User: The target is a DUF3862 domain-containing protein from Eubacteriaceae, possibly just one domain of it: MTKAQYDKITNGMTYDQVKQIIGSDGSKLSESTYKDAQGNTVNVQIFYWQGNGSSDSNANITFQGNTVASKSSYGLK

The starting binder is a nanobody: QVQLQESGGGLVQAGGSLRLSCAASGNTSGLYLMGWYRQAPGKEREFVAAILLSGFTFYADSVKGRFTISRDNAKNTVYLQMNSLKPEDTAVYYCASIETKYWGQGTQVTVSS

Here is the predicted structure of the unmutated complex.
């Protein structure tokens, strides 16, 4: 993943939209569920992508309810 | 194929420490992103920590500041140093090669009050 690709990712995007921007699948770090205030089950997934910088470069993206809720990166170029 | 074997689990009092080890054998090329997961009875398996081949680390919020993941690439071994243990840390701890989806057999950690 490049910095330009990372910067295009916004809250509310689906996994498939993110994959289309990046051009590859991520690696799932975790998957869990919780109950919201209405009692609905919400799925939470965290995916990892290797970055295009040094070997430490990476990004991770958290999906809640199948859409992007947050993102974090290190060392992207 | 890769085989992962955890060790170092046991019974410890709350506030105590344990160090888990995960030895990798077989074709150890490509063990880039290694991690620890845990599963308590009746709960889903949850992410604990991960480490890149370079030493870059990731932690679940619930363990930040208490747990430290490290690796010795010459020994193909990953460690989890667990400090300030709490009863809620009681679980079977699994080592994983995250990108290739290999899993260890698990090691039991029990934290008594």
């Amino acid at each position: 993943m490049t910095k330009a690709q990372y910067d295009k990712i916004t809250n509310g995007m689906t996994y498939d939209q993110v994959k289309q921007i990046i051009g590859s699948d991520g690696s799932k770090l975790s998957e869990s569920t919780y109950k919201d205030a209405q009692g609905n089950t919400v799925n939470v997934q965290i995916f990892y992508w290797q970055g295009n910088g040094s070997s430490d470069s990476n990004a991770n993206i958290t999906f809640q309810g199948n859409t992007v809720a947050s993102k974090s990166s290190y060392g992207l170029k | 194929q890769v085989q992962l074997q955890e060790s170092g689990g046991g019974l410890v009092q709350a506030g105590g420490s344990l160090r888990l080890s995960c030895a990798a054998s077989g074709n150890t090329s490509g063990l880039y992103l290694m991690g620890w997961y845990r599963q308590a009875p009746g709960k889903e398996r949850e992410f604990v920590a991960a480490i890149l081949l370079s030493g870059f680390t990731f932690y679940a919020d619930s363990v930040k500041g208490r747990f430290t993941i490290s690796r010795d690439n010459a020994k193909n071994t990953v460690y989890l140093q667990m400090n300030s243990l709490k009863p809620e840390d009681t679980a079977v701890y699994y080592c994983a090669s995250i990108e290739t989806k290999y899993w260890g057999q698990g090691t039991q950690v029990t934290v008594s009050s």

Which site are we looking at?

Model: It comprises the target's strand residues S27, K28, L29, S30, E31, Y48, Q50, N58, N60 and Y74, plus D56 in a loop. Numbering is sequential along each chain. Every structure and change in binding described here is computed rather than measured.

User: Would Y32M, in the binder's CDR1, change the predicted binding?

Model: No, essentially not. With either tyrosine or methionine, the nanobody has no reliable placement on the target, so there are no contacts to compare. The starting design remains the current lead.

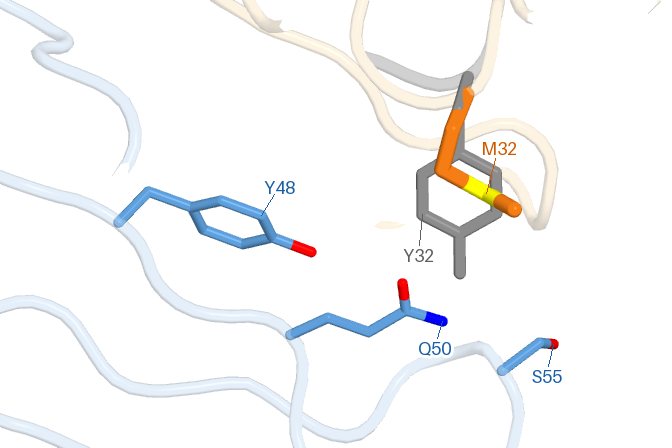
Y32M near target Y48, Q50 and S55, with the old side chain gray, the new one orange and target residues blue. Only one of the repeated predictions is pictured each time, with dashes for its possible hydrogen bonds; the description keeps to bonds found in a majority of the models.

User: Does the S54G variant, altered in CDR2, hold on more tightly in the model?

Model: Seemingly yes, and by a large margin. The binder now settles into a defined position, with the backbone of G54 hydrogen-bonded to target D56. Glycine permits backbone angles that serine disfavors, which may let the loop wrap around the aspartate. This variant becomes the current lead.

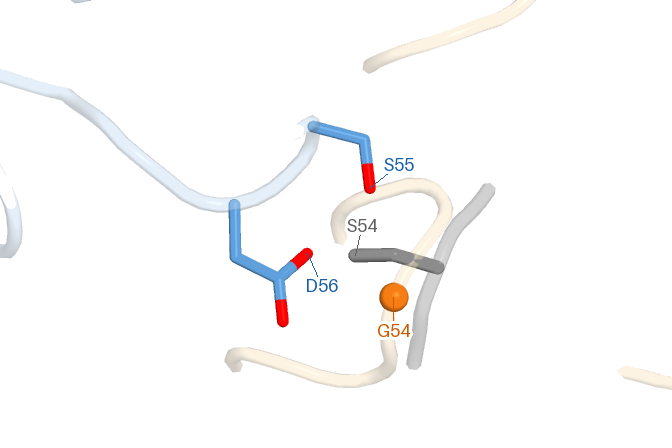
S54G with target S55 and D56.

User: Does L33F, in CDR1, push the predicted affinity up or down?

Model: Down, sharply. The leucine rests against target Y48, and phenylalanine reaches both Y48 and L29. But binder L53 leaves target S55, and binder E99 loses its packing on Y48 and its hydrogen bond to Q50. The bulkier ring probably displaces its neighbors.

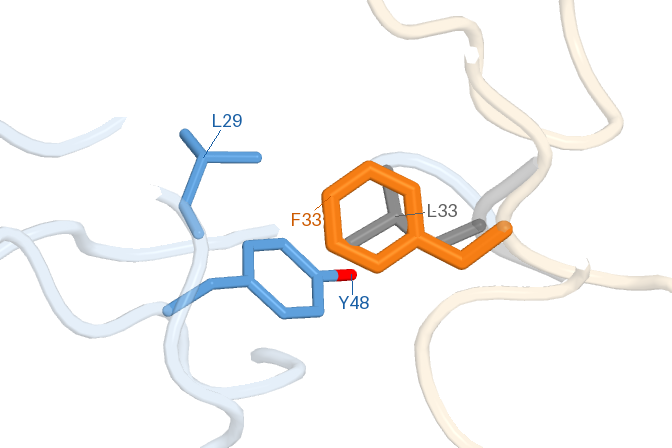
L33F with target L29 and Y48.

User: Is F58I, in CDR2, expected to strengthen binding?

Model: No, predicted binding gets weaker. The phenylalanine spans target L29 and Y48, whereas isoleucine touches only L29. Binder I98 also picks up L29, but that apparently cannot replace the contact with Y48.

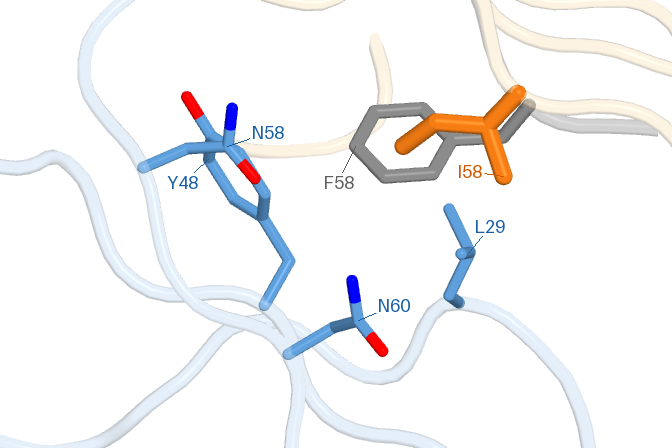
F58I with target L29, Y48, N58 and N60.

User: Would Y32R bind any differently from the current lead in the model?

Model: Yes, more strongly. Tyrosine and arginine both lie against target Q50, while binder L53 loses target S55 and binder E99 loses its hydrogen bond and packing with Q50. These contacts do not explain the gain. The current lead now carries S54G+Y32R.

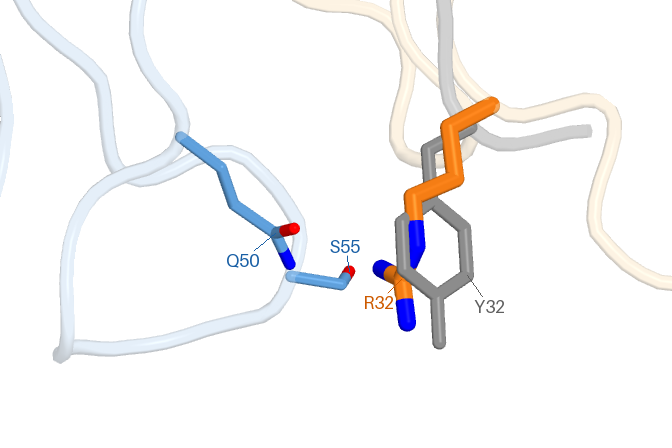
Y32R with target Q50 and S55.

User: Is the L52Y variant, in CDR2, predicted to grip more tightly?

Model: Seemingly not; its grip loosens greatly. The leucine nestles among target Y48, D56 and N58, and with tyrosine the binder has no dependable position at all. The ring may be too large for that space.

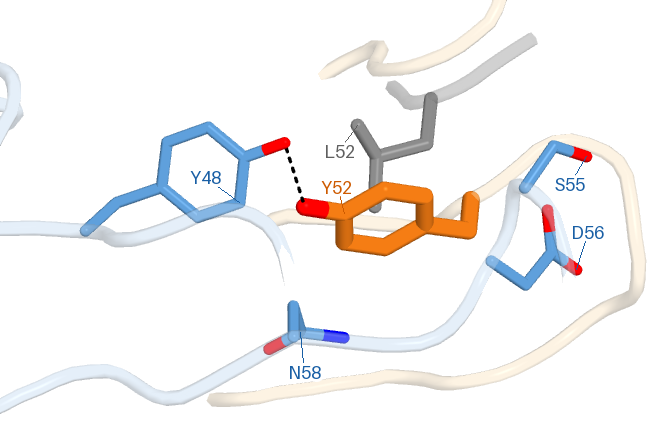
L52Y with target Y48, S55, D56 and N58.

User: Which way does L52T move the computed affinity?

Model: Down. Threonine keeps target Y48 but loses the leucine's contacts with D56 and N58, and the backbone hydrogen bond from binder F56 to target D56 disappears. A shorter, more polar side chain seems to leave the loop less well supported.

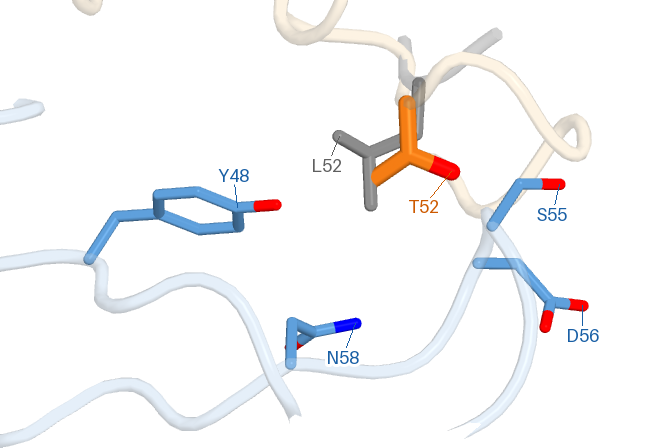
L52T with target Y48, S55, D56 and N58.

User: Does E99P, in CDR3, strengthen the modelled binding?

Model: No, it weakens it. The glutamate packs against target Y48, while proline touches S27 instead. Binder R32 gains a hydrogen bond to the backbone of target S55, and binder F58 gains contact with N60. Losing Y48, or stiffening the loop, may outweigh those additions.

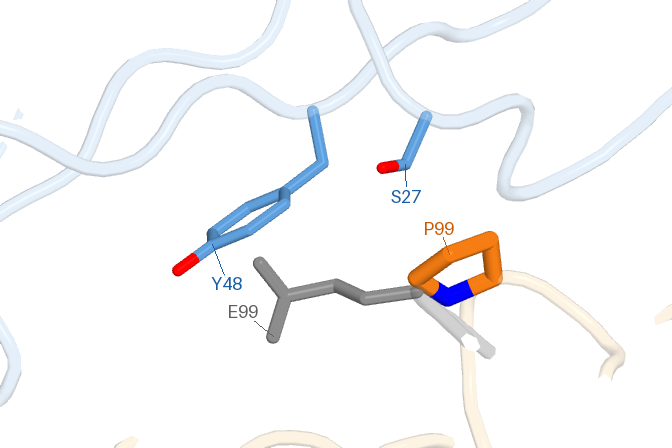
E99P with target S27 and Y48.

User: Would F56N, in CDR2, make a difference to predicted binding?

Model: Yes, it makes it weaker. Both residues pack against target D56 and Y74 and form a backbone hydrogen bond to D56. Asparagine even adds a side-chain hydrogen bond to that aspartate. The ring's broad surface is probably worth more than a polar bond that must compete with water.

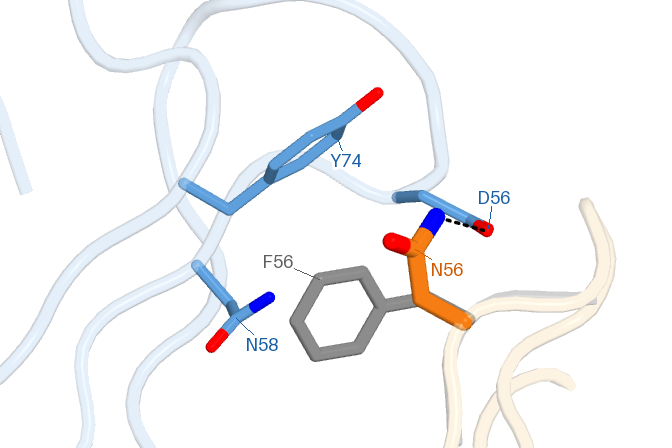
F56N with target D56, N58 and Y74.

User: Is the E99I variant expected to hold the target more tightly?

Model: Seemingly not; its grip stays similar. Isoleucine lies against target Y48 as glutamate does, and binder R32 gains a hydrogen bond to the backbone of target S55. Together with the proline result, this suggests that covering Y48 matters more than charge here. The current lead keeps E99.

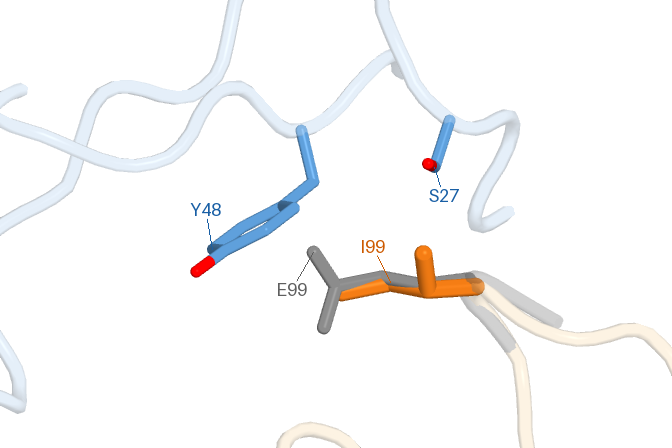
E99I with target S27 and Y48.

User: What is your view of L52H: predicted affinity up or down?

Model: Far down. The leucine's packing against target Y48, D56 and N58 gives way to an uncertain placement of the whole binder. Histidine is smaller than tyrosine, so a flat shape or polarity may also be at fault.

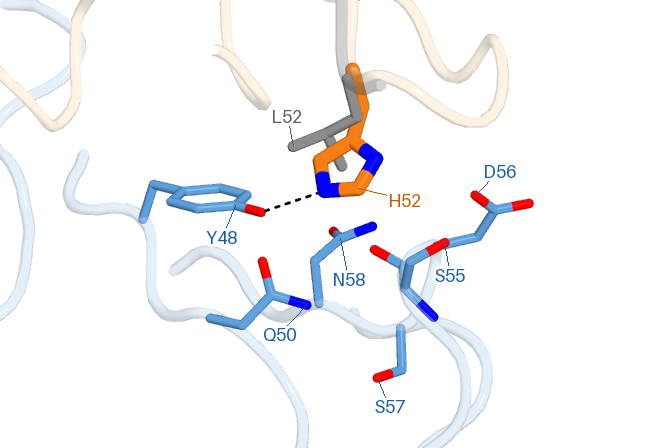
L52H with target Y48, Q50, D56 and N58.

User: Does R32G improve the computed binding?

Model: No, binding gets weaker. Arginine leans on target Q50, while glycine makes no lasting contact. A side chain that reaches Q50 appears useful, though glycine could also make CDR1 too flexible.

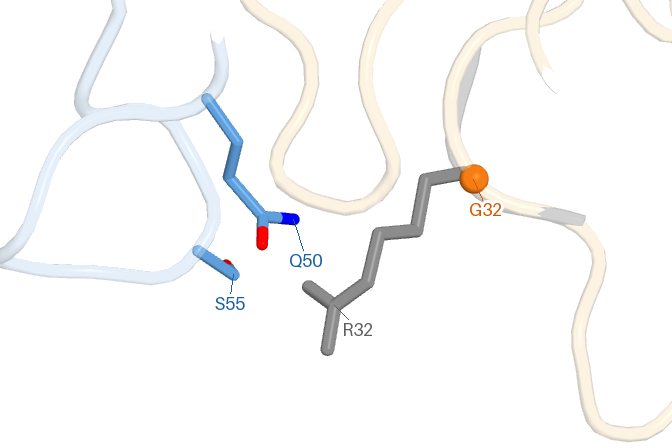
R32G with target Q50 and S55.

User: Would F56Y alter how strongly the binder is predicted to bind?

Model: No, it comes out about the same. Tyrosine preserves the packing against target D56 and Y74 and the backbone hydrogen bond to D56. The ring seems to do the work, with the hydroxyl merely tolerated. The current lead keeps F56.

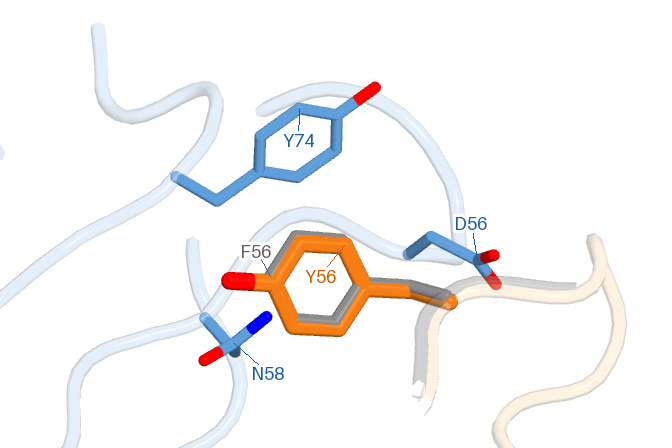
F56Y with target D56, N58 and Y74.

User: Does the L52F variant have a firmer hold in the model?

Model: Seemingly not; its hold is much looser. Phenylalanine touches target Y48, D56 and N58 just as leucine does, but binder F58 comes away from Y48. New hydrogen bonds from binder E44 to target T33 and binder E99 to target Y48 do not compensate. Even a nonpolar ring seems to crowd this spot.

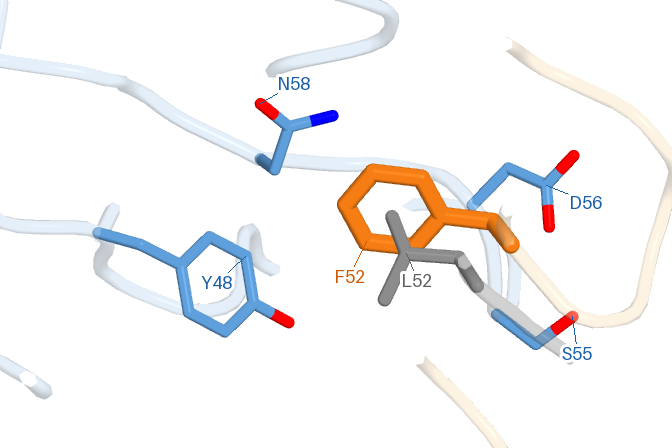
L52F with target Y48, S55, D56 and N58.

User: Does F58T raise or lower the expected affinity?

Model: It lowers it. Where phenylalanine covers target L29 and Y48, threonine only grazes L29 and N60. It is probably too small and polar to cover that hydrophobic patch.

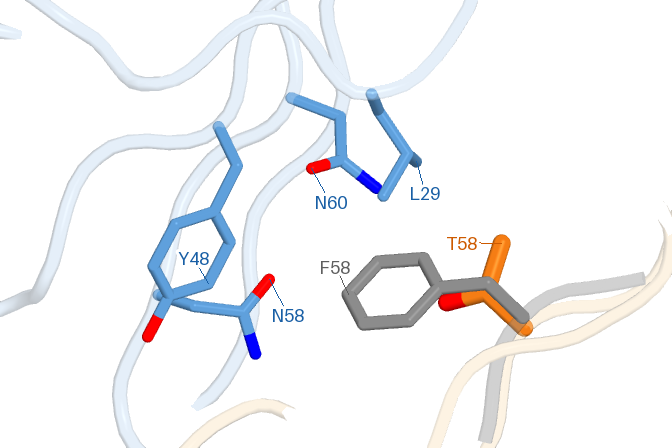
F58T with target L29, Y48, N58 and N60.

User: Is F58V predicted to strengthen binding?

Model: No, predicted binding gets much weaker. Valine also gives up the ring's packing on target L29 and Y48, just brushing L29 and N60, although binder F56 gains contact with target N58. Hydrophobicity without reach seems insufficient. The contacts leave unclear why valine fares worse than threonine.

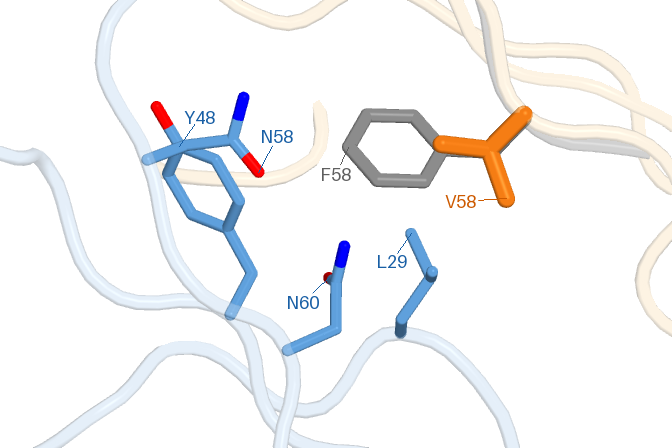
F58V with target L29, Y48, N58 and N60.

User: Would F58H bind differently from the current lead, going by the predictions?

Model: Yes, far more weakly. Histidine forms a hydrogen bond to target N60 but loses the packing on L29 and Y48. A small polar ring is apparently a poor substitute for a larger nonpolar one.

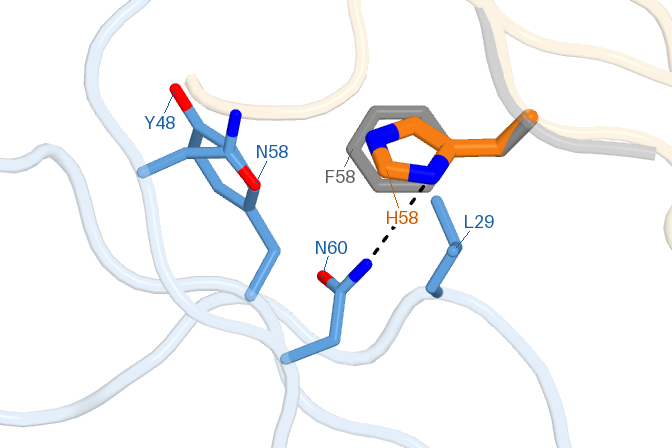
F58H with target L29, Y48, N58 and N60.

User: Does the G55R variant, in CDR2, cling more tightly in the model?

Model: Seemingly not; its grip slackens severely. The glycine's backbone hydrogen bond to target D56 is replaced by a salt bridge to D56 and a hydrogen bond to Y74. Binder R32 also bonds to the backbone of target S55, and binder L53 packs against target S55 and D56. However, binder G54 and F56 lose their backbone bonds to target D56, and binder F58 leaves Y48. Arginine probably distorts the turn that holds the aspartate.

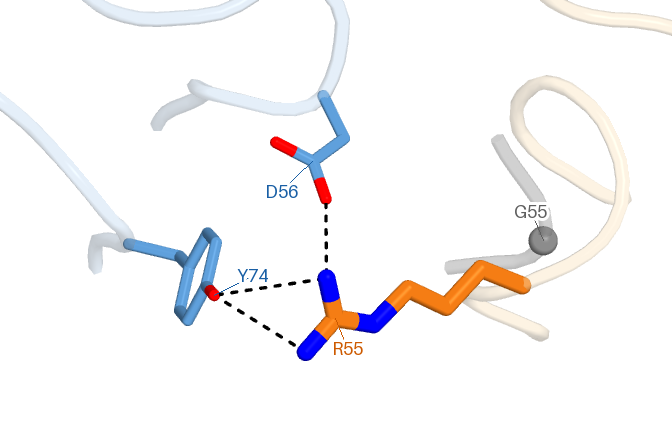
G55R with target D56 and Y74.

User: Which design is best overall?

Model: The S54G+Y32R variant, which has a confidently modelled interface and is predicted to bind far better than the start. Its sequence is: QVQLQESGGGLVQAGGSLRLSCAASGNTSGLRLMGWYRQAPGKEREFVAAILLGGFTFYADSVKGRFTISRDNAKNTVYLQMNSLKPEDTAVYYCASIETKYWGQGTQVTVSS

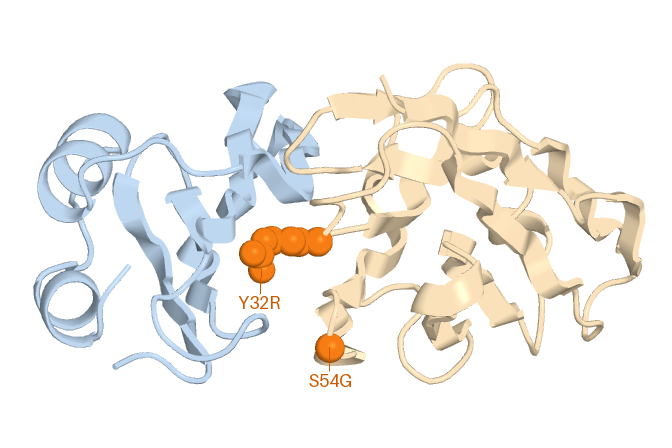
The whole final complex, with the target pale blue, the binder pale orange and the side chains that differ from the start as orange spheres.

User: So what does this target want from a binder?

Model: The predictions favor a CDR2 turn that cradles target D56 with backbone hydrogen bonds from binder L53, G54, G55 and F56, with glycine at both 54 and 55.

Around that turn, they favor well-fitted packing. On the binder, that means leucine at 52 among target Y48, D56 and N58, phenylalanine or tyrosine at 56 against target D56 and Y74, and phenylalanine at 58 across target L29 and Y48. Target Y48 is further covered by leucine at binder position 33 and glutamate or isoleucine at 99, while arginine is preferred at 32, against target Q50. In the binder's framework, Y37 hydrogen-bonds to the backbone of target L29 and F47 rests on L29 and S30, though neither is tested by mutation.

The predictions disfavor rings or threonine at binder position 52, phenylalanine at 33, smaller side chains at 56 or 58, glycine at 32, arginine at 55 and proline at 99. They also argue against trading close packing or the backbone bonds to target D56 for an extra side-chain hydrogen bond or salt bridge.